# Shaping a nanobody against a CBM2 domain

The target is a CBM2 domain-containing protein from Micromonospora, possibly just one domain of it. Every structure and effect on binding here is computed by a predictive model, not measured.

Target sequence: MLTASYRLQSADADSIQAELVVRNGTGGPIEWQLDLAFSAEVTGLRASSGPGVSVSIKGGGRYLLSGSKPLAAGVTQTVQLRVSRTGGGDYPLGCVLNGSPCGTG

Starting nanobody: QVQLQESGGGLVQAGGSLRLSCAASGTISFIYLMGWYRQAPGKEREFVATIIYFGSTKYADSVKGRFTISRDNAKNTVYLQMNSLKPEDTAVYYCAVQLSWSDDRLYWGQGTQVTVSS

Predicted starting complex, target first:
Amino acid sequence: MLTASYRLQSADADSIQAELVVRNGTGGPIEWQLDLAFSAEVTGLRASSGPGVSVSIKGGGRYLLSGSKPLAAGVTQTVQLRVSRTGGGDYPLGCVLNGSPCGTG
Amino acid sequence: QVQLQESGGGLVQAGGSLRLSCAASGTISFIYLMGWYRQAPGKEREFVATIIYFGSTKYADSVKGRFTISRDNAKNTVYLQMNSLKPEDTAVYYCAVQLSWSDDRLYWGQGTQVTVSS
């Protein structure tokens, strides 16, 4: 099973630091895309990961993240997030990995 | 907070069609998930279909190929197109929403009766 979780690390009035942990529990390599929706008060998102990750801005606090290469079977990729904001909650309003809800962990 | 109003239920003969609607109102900035559940007399409430804000859908096996869920995000409204109806589809159909992925609380409507006669 391909899964993702959002782990809050710290939050200030104008920023959030969090991790996305993407785990490939399937039997083979898989390409992943993750749709992340924050409130419209989120003004920016920066993502980094050792294997590589790209970010597409959708507007209104919504972002699409993609792993730069397929994630090998049994492997976990951790994505570091830095979120800029003027308000809103510390957690995404929406989190969808390859069309399925992210985990809640 | 959030109020849900279902409509479109009724009496229909087997093989017929109905379209359910559910409008969400109140203080709402985002609705993560909208869906339909149903409860027949003497049975537990069961999942029918859900749709998340990117249009990804999930269906109960018993309705796949016959029912189609859709949503209009501008109107905060979810629809259930029910085709090829069978007597076993007879139930009260409930609209449900989850406002945020990170908060799994469901808000429920009052239900609309669907009766399929043979």

Numbering is sequential along each chain, with no antibody scheme. All three binding loops of the starting design meet the target. In CDR1, Phe30 rests on target Ala37 and Leu93, and Tyr32 on target Gly94 and Val96. CDR2 gathers around target Val96, with its Tyr53 hydrogen-bonding to target Asp35. In CDR3, Trp101 lies among target residues including Tyr6, Pro92, Cys95 and Cys102.

## Across the three loops

Round 1. In which direction does F30N+I52V+L99M shift affinity?

Prediction: Steeply downward. Binder Phe30 covers target Ala37 and Leu93, while binder Ile52 meets target Val96 and binder Leu99 grazes target Leu93. The variant cannot be placed reliably. A polar asparagine may suit the greasy patch poorly, but the mutations cannot be judged separately.

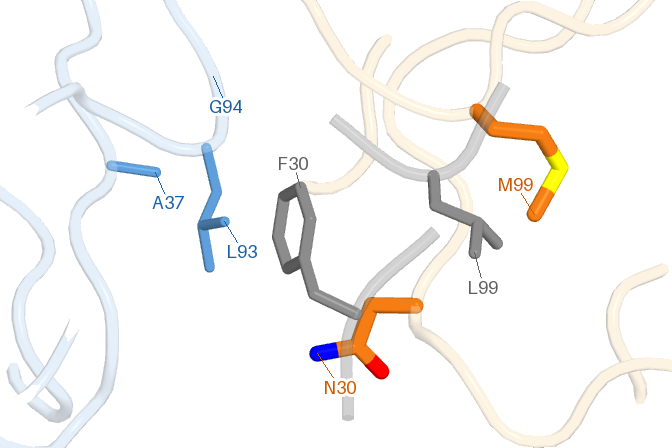
F30N and L99M near target Ala37, Leu93 and Gly94, with old side chains gray, new ones orange and target residues blue. Throughout, dashed lines are the polar contacts of just the one model drawn; the discussion ignores those that don't recur across predictions.

Round 2. Is there any binding penalty from F54N?

Prediction: None; it's a bonus. Phenylalanine lies against target Asp35, Arg62 and Val96, whereas asparagine keeps only Val96. Taking a bulky nonpolar ring away from charged residues may be what helps. F54N is carried forward.

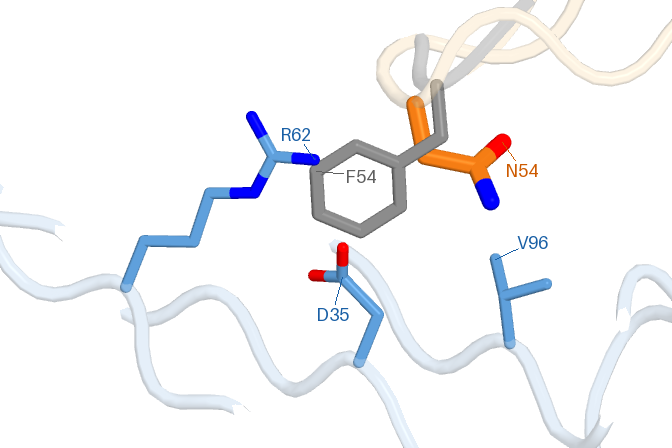
F54N beside target Asp35, Arg62 and Val96.

Round 3. Is Y32V+W101S harmful or helpful?

Prediction: Very harmful, apparently. Binder Tyr32 sits on target Gly94, and binder Trp101 combines broad packing with hydrogen bonds to the target backbone at Leu93 and Cys102. With both rings gone, no convincing complex forms, plausibly because small side chains leave too much surface uncovered.

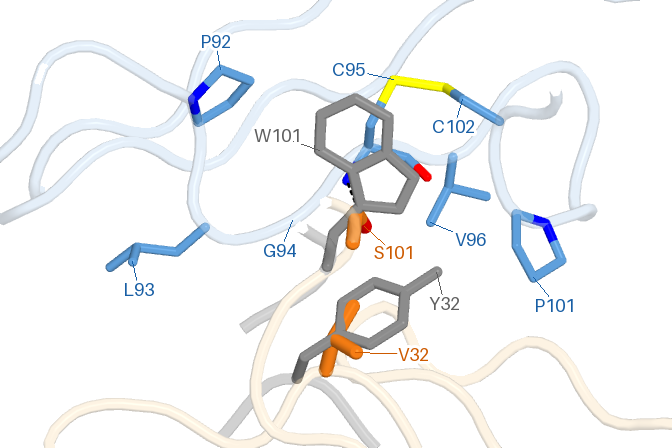
W101S and Y32V near target Leu93, Gly94 and Cys102.

Round 4. How would N54S+S100T+W101V change the interaction?

Prediction: It would weaken it greatly. Beforehand, binder Asn54 touches target Val96 and binder Ser100 touches target Leu93; afterward, the nanobody's position is uncertain. Losing its Trp101 ring is again a suspect, though not an isolated one.

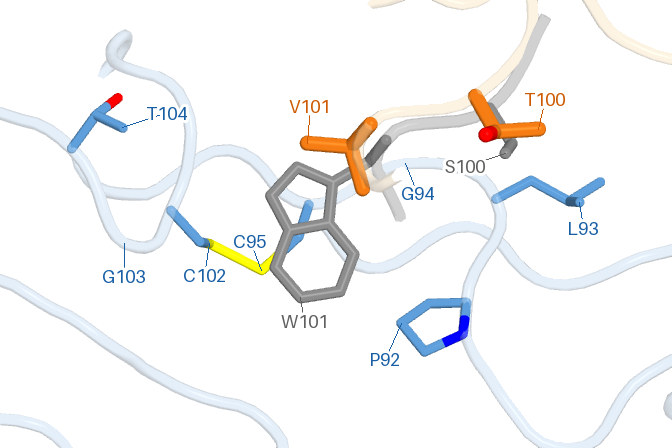
W101V and S100T near target Pro92, Leu93 and Cys102.

## CDR1 and CDR2 over the strands

Round 5. Is the Y32F+Y53D variant worse at binding than the best design so far?

Prediction: No, they're comparable. Binder Asp53 trades tyrosine's packing and hydrogen bonds to target Asp35 for a salt bridge with target Arg62. Binder Phe32 adds contact with target Val96 and Pro101, and binder Asn54 now bonds to target Asp35. Gains and losses may cancel, and neither mutation is kept.

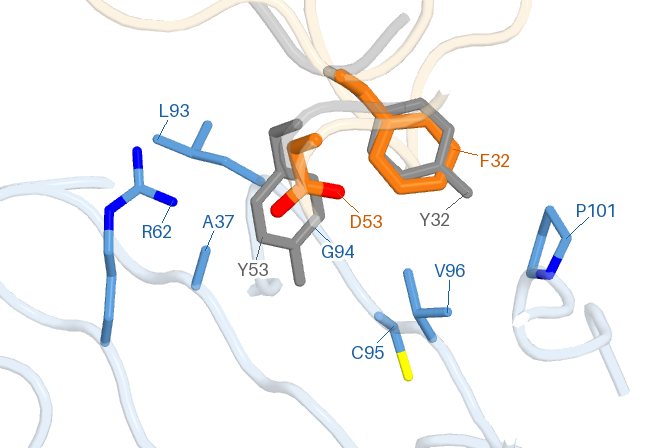
Y53D and Y32F near target Arg62, Val96 and Pro101.

Round 6. Does the F30S+S56P variant still hold onto the target as well as before?

Prediction: No, far less well. The mutations strip the ring from target Ala37 and Leu93 and put proline where serine brushes target Gly99. No dependable pose remains. Lost nonpolar packing, a constrained CDR2 backbone or both could be responsible.

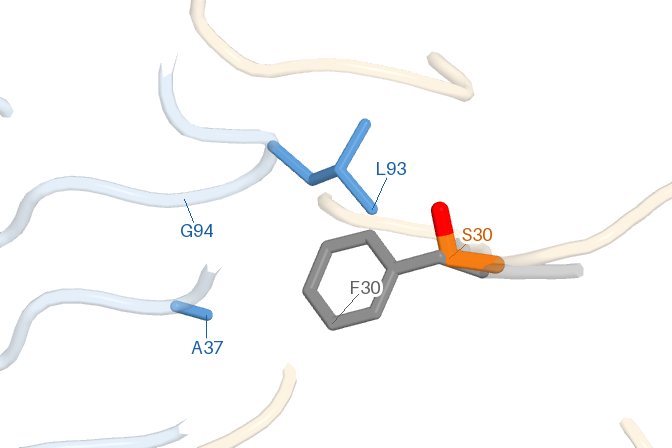
F30S, laid onto the earlier design's pose, near target Ala37, Leu93 and Gly94.

## The serines of CDR3

Round 7. Which way does S102N move affinity?

Prediction: Downward; affinity likely drops. Serine lightly touches target Tyr91 and Pro92, while asparagine finds no lasting partner. Next door, binder Trp101 gains a hydrogen bond to target Pro92 and packing on Leu93, but loses target Tyr6 and its bond to Cys102. The cost may come from disturbing this neighbor.

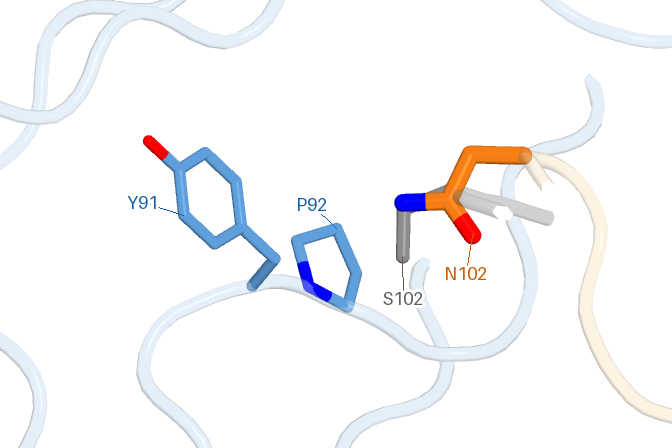
S102N beside target Tyr91 and Pro92.

Round 8. Does S100G carry a binding penalty?

Prediction: Yes, it does. Binder Ser100 rests against target Leu93, which glycine hardly reaches. Glycine may also loosen the loop that presents the tryptophan.

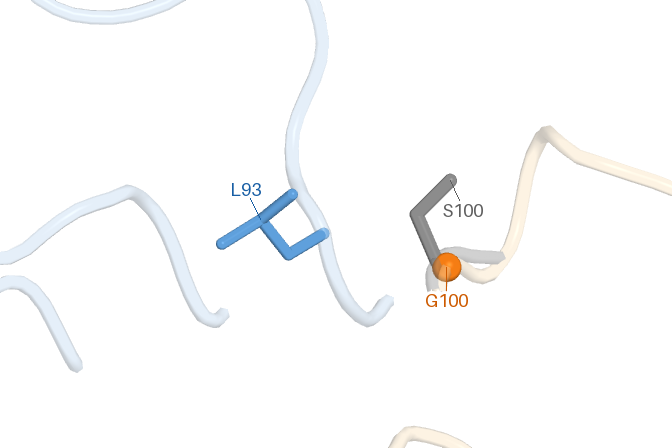
S100G beside target Leu93.

## Along the strand from Leu93 to Val96

Round 9. Does I52V+Y53M help or harm?

Prediction: Neither, apparently. Binder Met53 covers the same target residues as tyrosine but drops the hydrogen bonds to Asp35. Binder Val52 adds target Val96 to its Pro101 contact, and binder Tyr32 gains packing and a bond to the backbone of target Cys95. These gains may offset the loss. The pair is not kept.

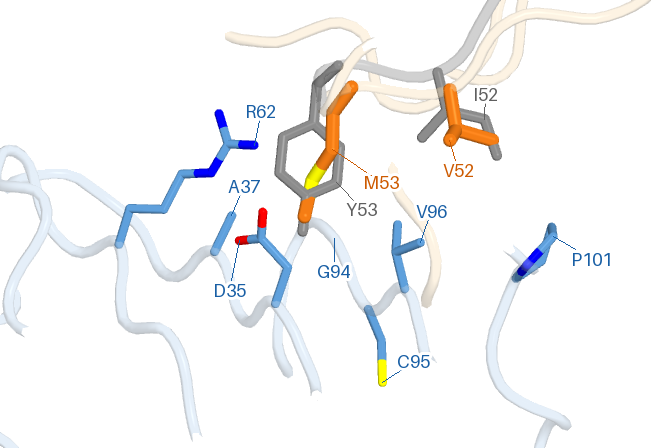
Y53M and I52V near target Asp35, Val96 and Pro101.

Round 10. What would Y32I+S100F do to the interaction?

Prediction: It would weaken it severely. A branched side chain replaces the flat ring on target Gly94, and a large ring replaces the serine against target Leu93. The variant has no clear placement, so poor fit and crowding are only possible explanations.

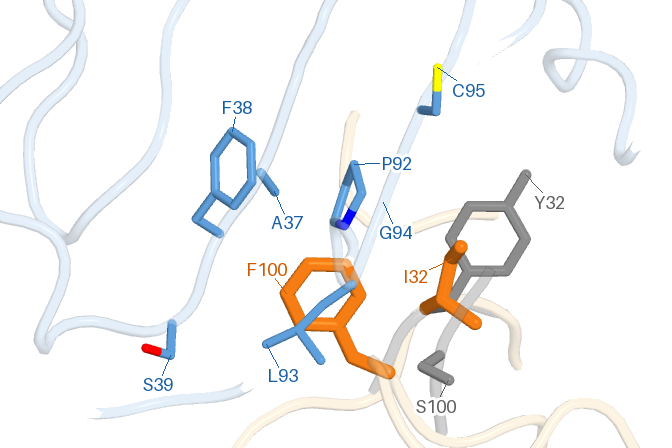
Y32I and S100F, laid onto the earlier design's pose, near target Pro92, Leu93 and Gly94.

Round 11. Does Y53M+S100W bind worse than the best design so far?

Prediction: Yes, far worse. The contacts of binder Tyr53 around target Asp35 and of binder Ser100 with target Leu93 give way to an unresolved complex. Since Met53 is tolerated in round 9, albeit with another partner, suspicion falls on the bulk at binder position 100.

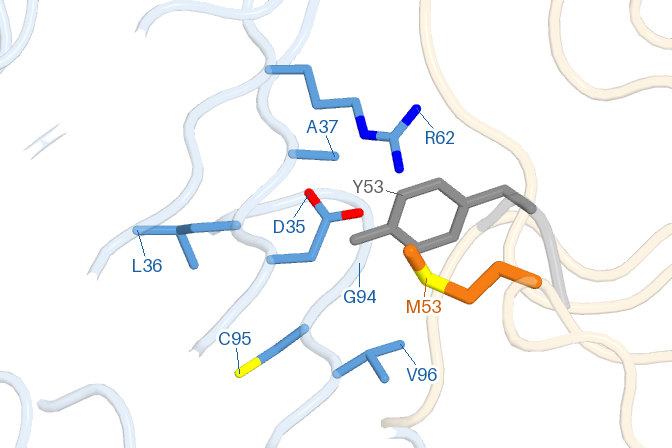
Y53M near target Asp35, Ala37, Arg62 and Val96.

Round 12. Does Y53H+N54D+L99I preserve the nanobody's hold?

Prediction: No, it holds on much less well. Binder Tyr53 bonds to target Asp35, binder Asn54 meets target Val96, and binder Leu99 has no consistent contact. The variant yields no trustworthy pose. Its Asp54 might repel target Asp35, though the other mutations could also matter.

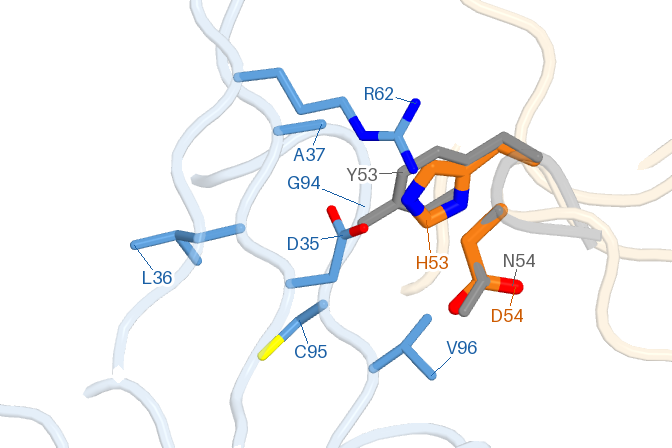
Y53H and N54D, laid onto the earlier design's pose, near target Asp35, Arg62 and Val96.

Round 13. In which direction does Y32I+S100Y shift affinity?

Prediction: Sharply downward. As in round 10, the side chains on target Gly94 and Leu93 change together and no settled arrangement emerges. A hydroxyl on the ring at binder position 100 evidently offers no rescue.

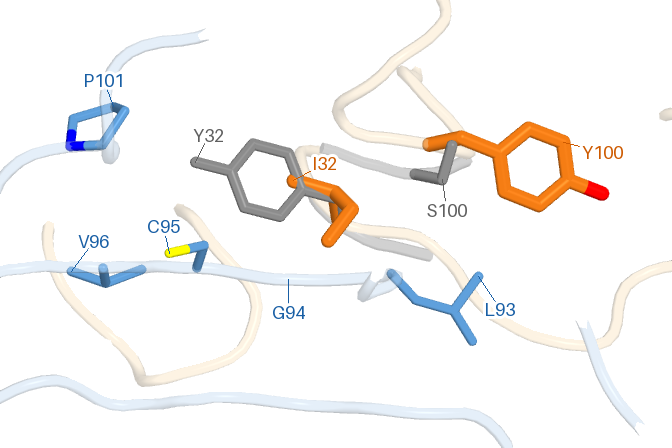
Y32I and S100Y, laid onto the earlier design's pose, near target Leu93, Gly94 and Val96.

Round 14. Is there a binding cost to F30Y+Y32R?

Prediction: Yes, a heavy one. The original rings cover target Ala37, Leu93 and Gly94, and the variant cannot be positioned with confidence. A hydroxyl and a positive charge may be hard to bury on this largely nonpolar surface.

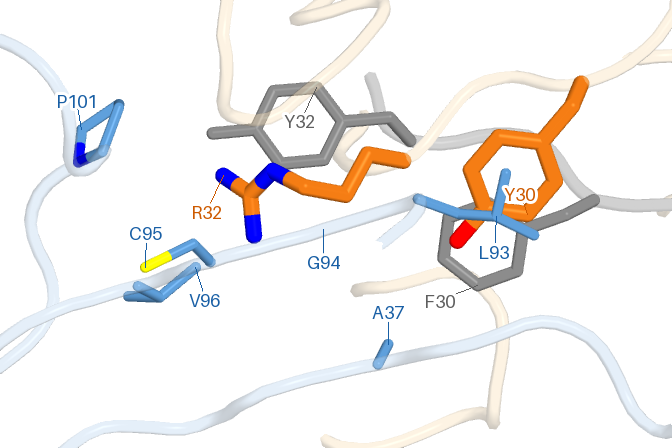
Y32R and F30Y near target Ala37, Leu93 and Gly94.

## The aromatic positions and their rim

Round 15. Is F30L+W101F harmful or helpful?

Prediction: Helpful, apparently. Binder Leu30 only skims the patch that phenylalanine covers. Binder Phe101 keeps the backbone bond to target Leu93 but loses target Tyr6, Cys102 and Thr104. Elsewhere, binder Ile28 and Ser29 reach target Ala40, and binder Tyr53 swaps a hydrogen bond from target Asp35 to the Gly94 backbone. These mixed changes do not clearly explain the gain. Both mutations are carried forward.

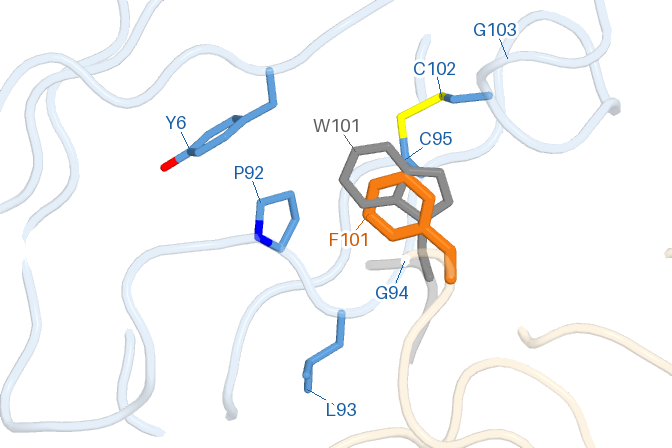
W101F near target Tyr6, Leu93 and Cys102.

Round 16. How would L30F+I52Y change the interaction?

Prediction: It would strengthen it. Restored binder Phe30 settles on target Ala37, Leu93 and Gly94, and binder Tyr52 presses on target Val96 and Pro101, which isoleucine only grazes. Hydrogen bonds form to target Cys95 and Asp35, while the Ala40 contacts go. Fuller nonpolar packing plausibly helps, and both mutations stay.

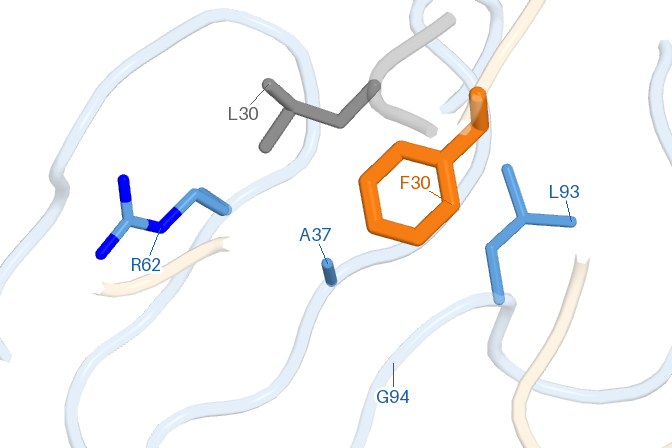
L30F near target Ala37, Leu93 and Gly94.

Round 17. Is the S56G variant a weaker binder than the best design so far?

Prediction: Yes, weaker. Serine lies against target Gly99, and glycine leaves only a faint touch. Lost contact or added flexibility could explain the drop, and the serine stays.

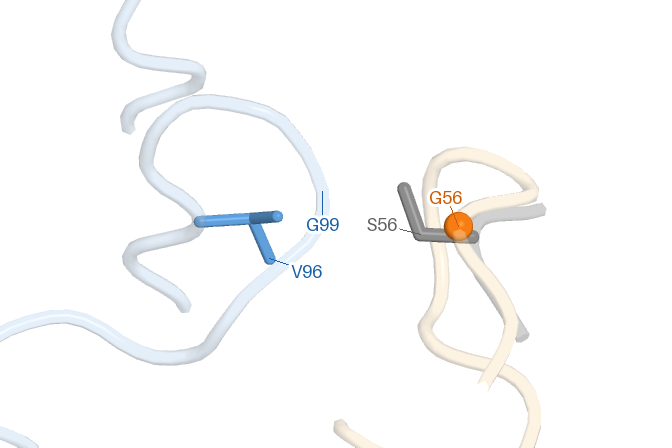
S56G near target Val96 and Gly99.

Round 18. Does Y32F+Y53W+F101W hold onto the target as well as before?

Prediction: Yes, and even better. Binder Phe32 gives up a hydrogen bond to target Cys95 but spreads onto Val96 and Pro101. Binder Trp53 packs broadly without tyrosine's bonds to target Asp35, which now bonds to binder Asn54. Binder Trp101 regains target Tyr6 and the bond to the Cys102 backbone. All three are kept, with no way to credit one alone.

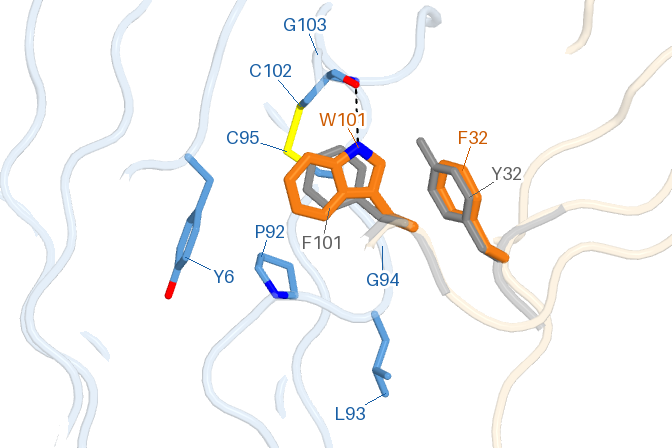
F101W and Y32F near target Tyr6, Gly94 and Cys102.

## The whole interface

The best design overall comes from round 18. It differs from the start by Y32F+I52Y+Y53W+F54N and is predicted to bind far better, through a confidently modelled interface.

Final sequence: QVQLQESGGGLVQAGGSLRLSCAASGTISFIFLMGWYRQAPGKEREFVATIYWNGSTKYADSVKGRFTISRDNAKNTVYLQMNSLKPEDTAVYYCAVQLSWSDDRLYWGQGTQVTVSS

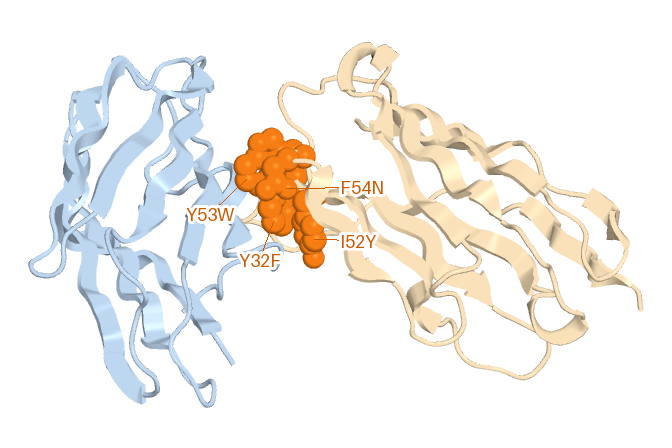
The final complex, with the target pale blue, the binder pale orange and side chains that differ from the start as orange spheres.

The predictions favor aromatic rings at binder positions 30, 32, 52 and 53, covering target Ala37, the Leu93 to Val96 strand and Pro101. Position 53 is fairly forgiving, accepting aspartate or methionine alongside other mutations. Binder position 101 appears to need a ring too, tryptophan or phenylalanine, with its backbone bonded to target Leu93. Beside target Asp35, neutral, polar asparagine is favored over phenylalanine at binder position 54, and serine is favored at binder positions 56, 100 and 102.

Single mutations argue against glycine at binder positions 56 and 100 and asparagine at 102. Less directly, combined mutations suggest avoiding polar replacements at 30, branched or charged ones at 32, bulky rings at 100 and small side chains at 101.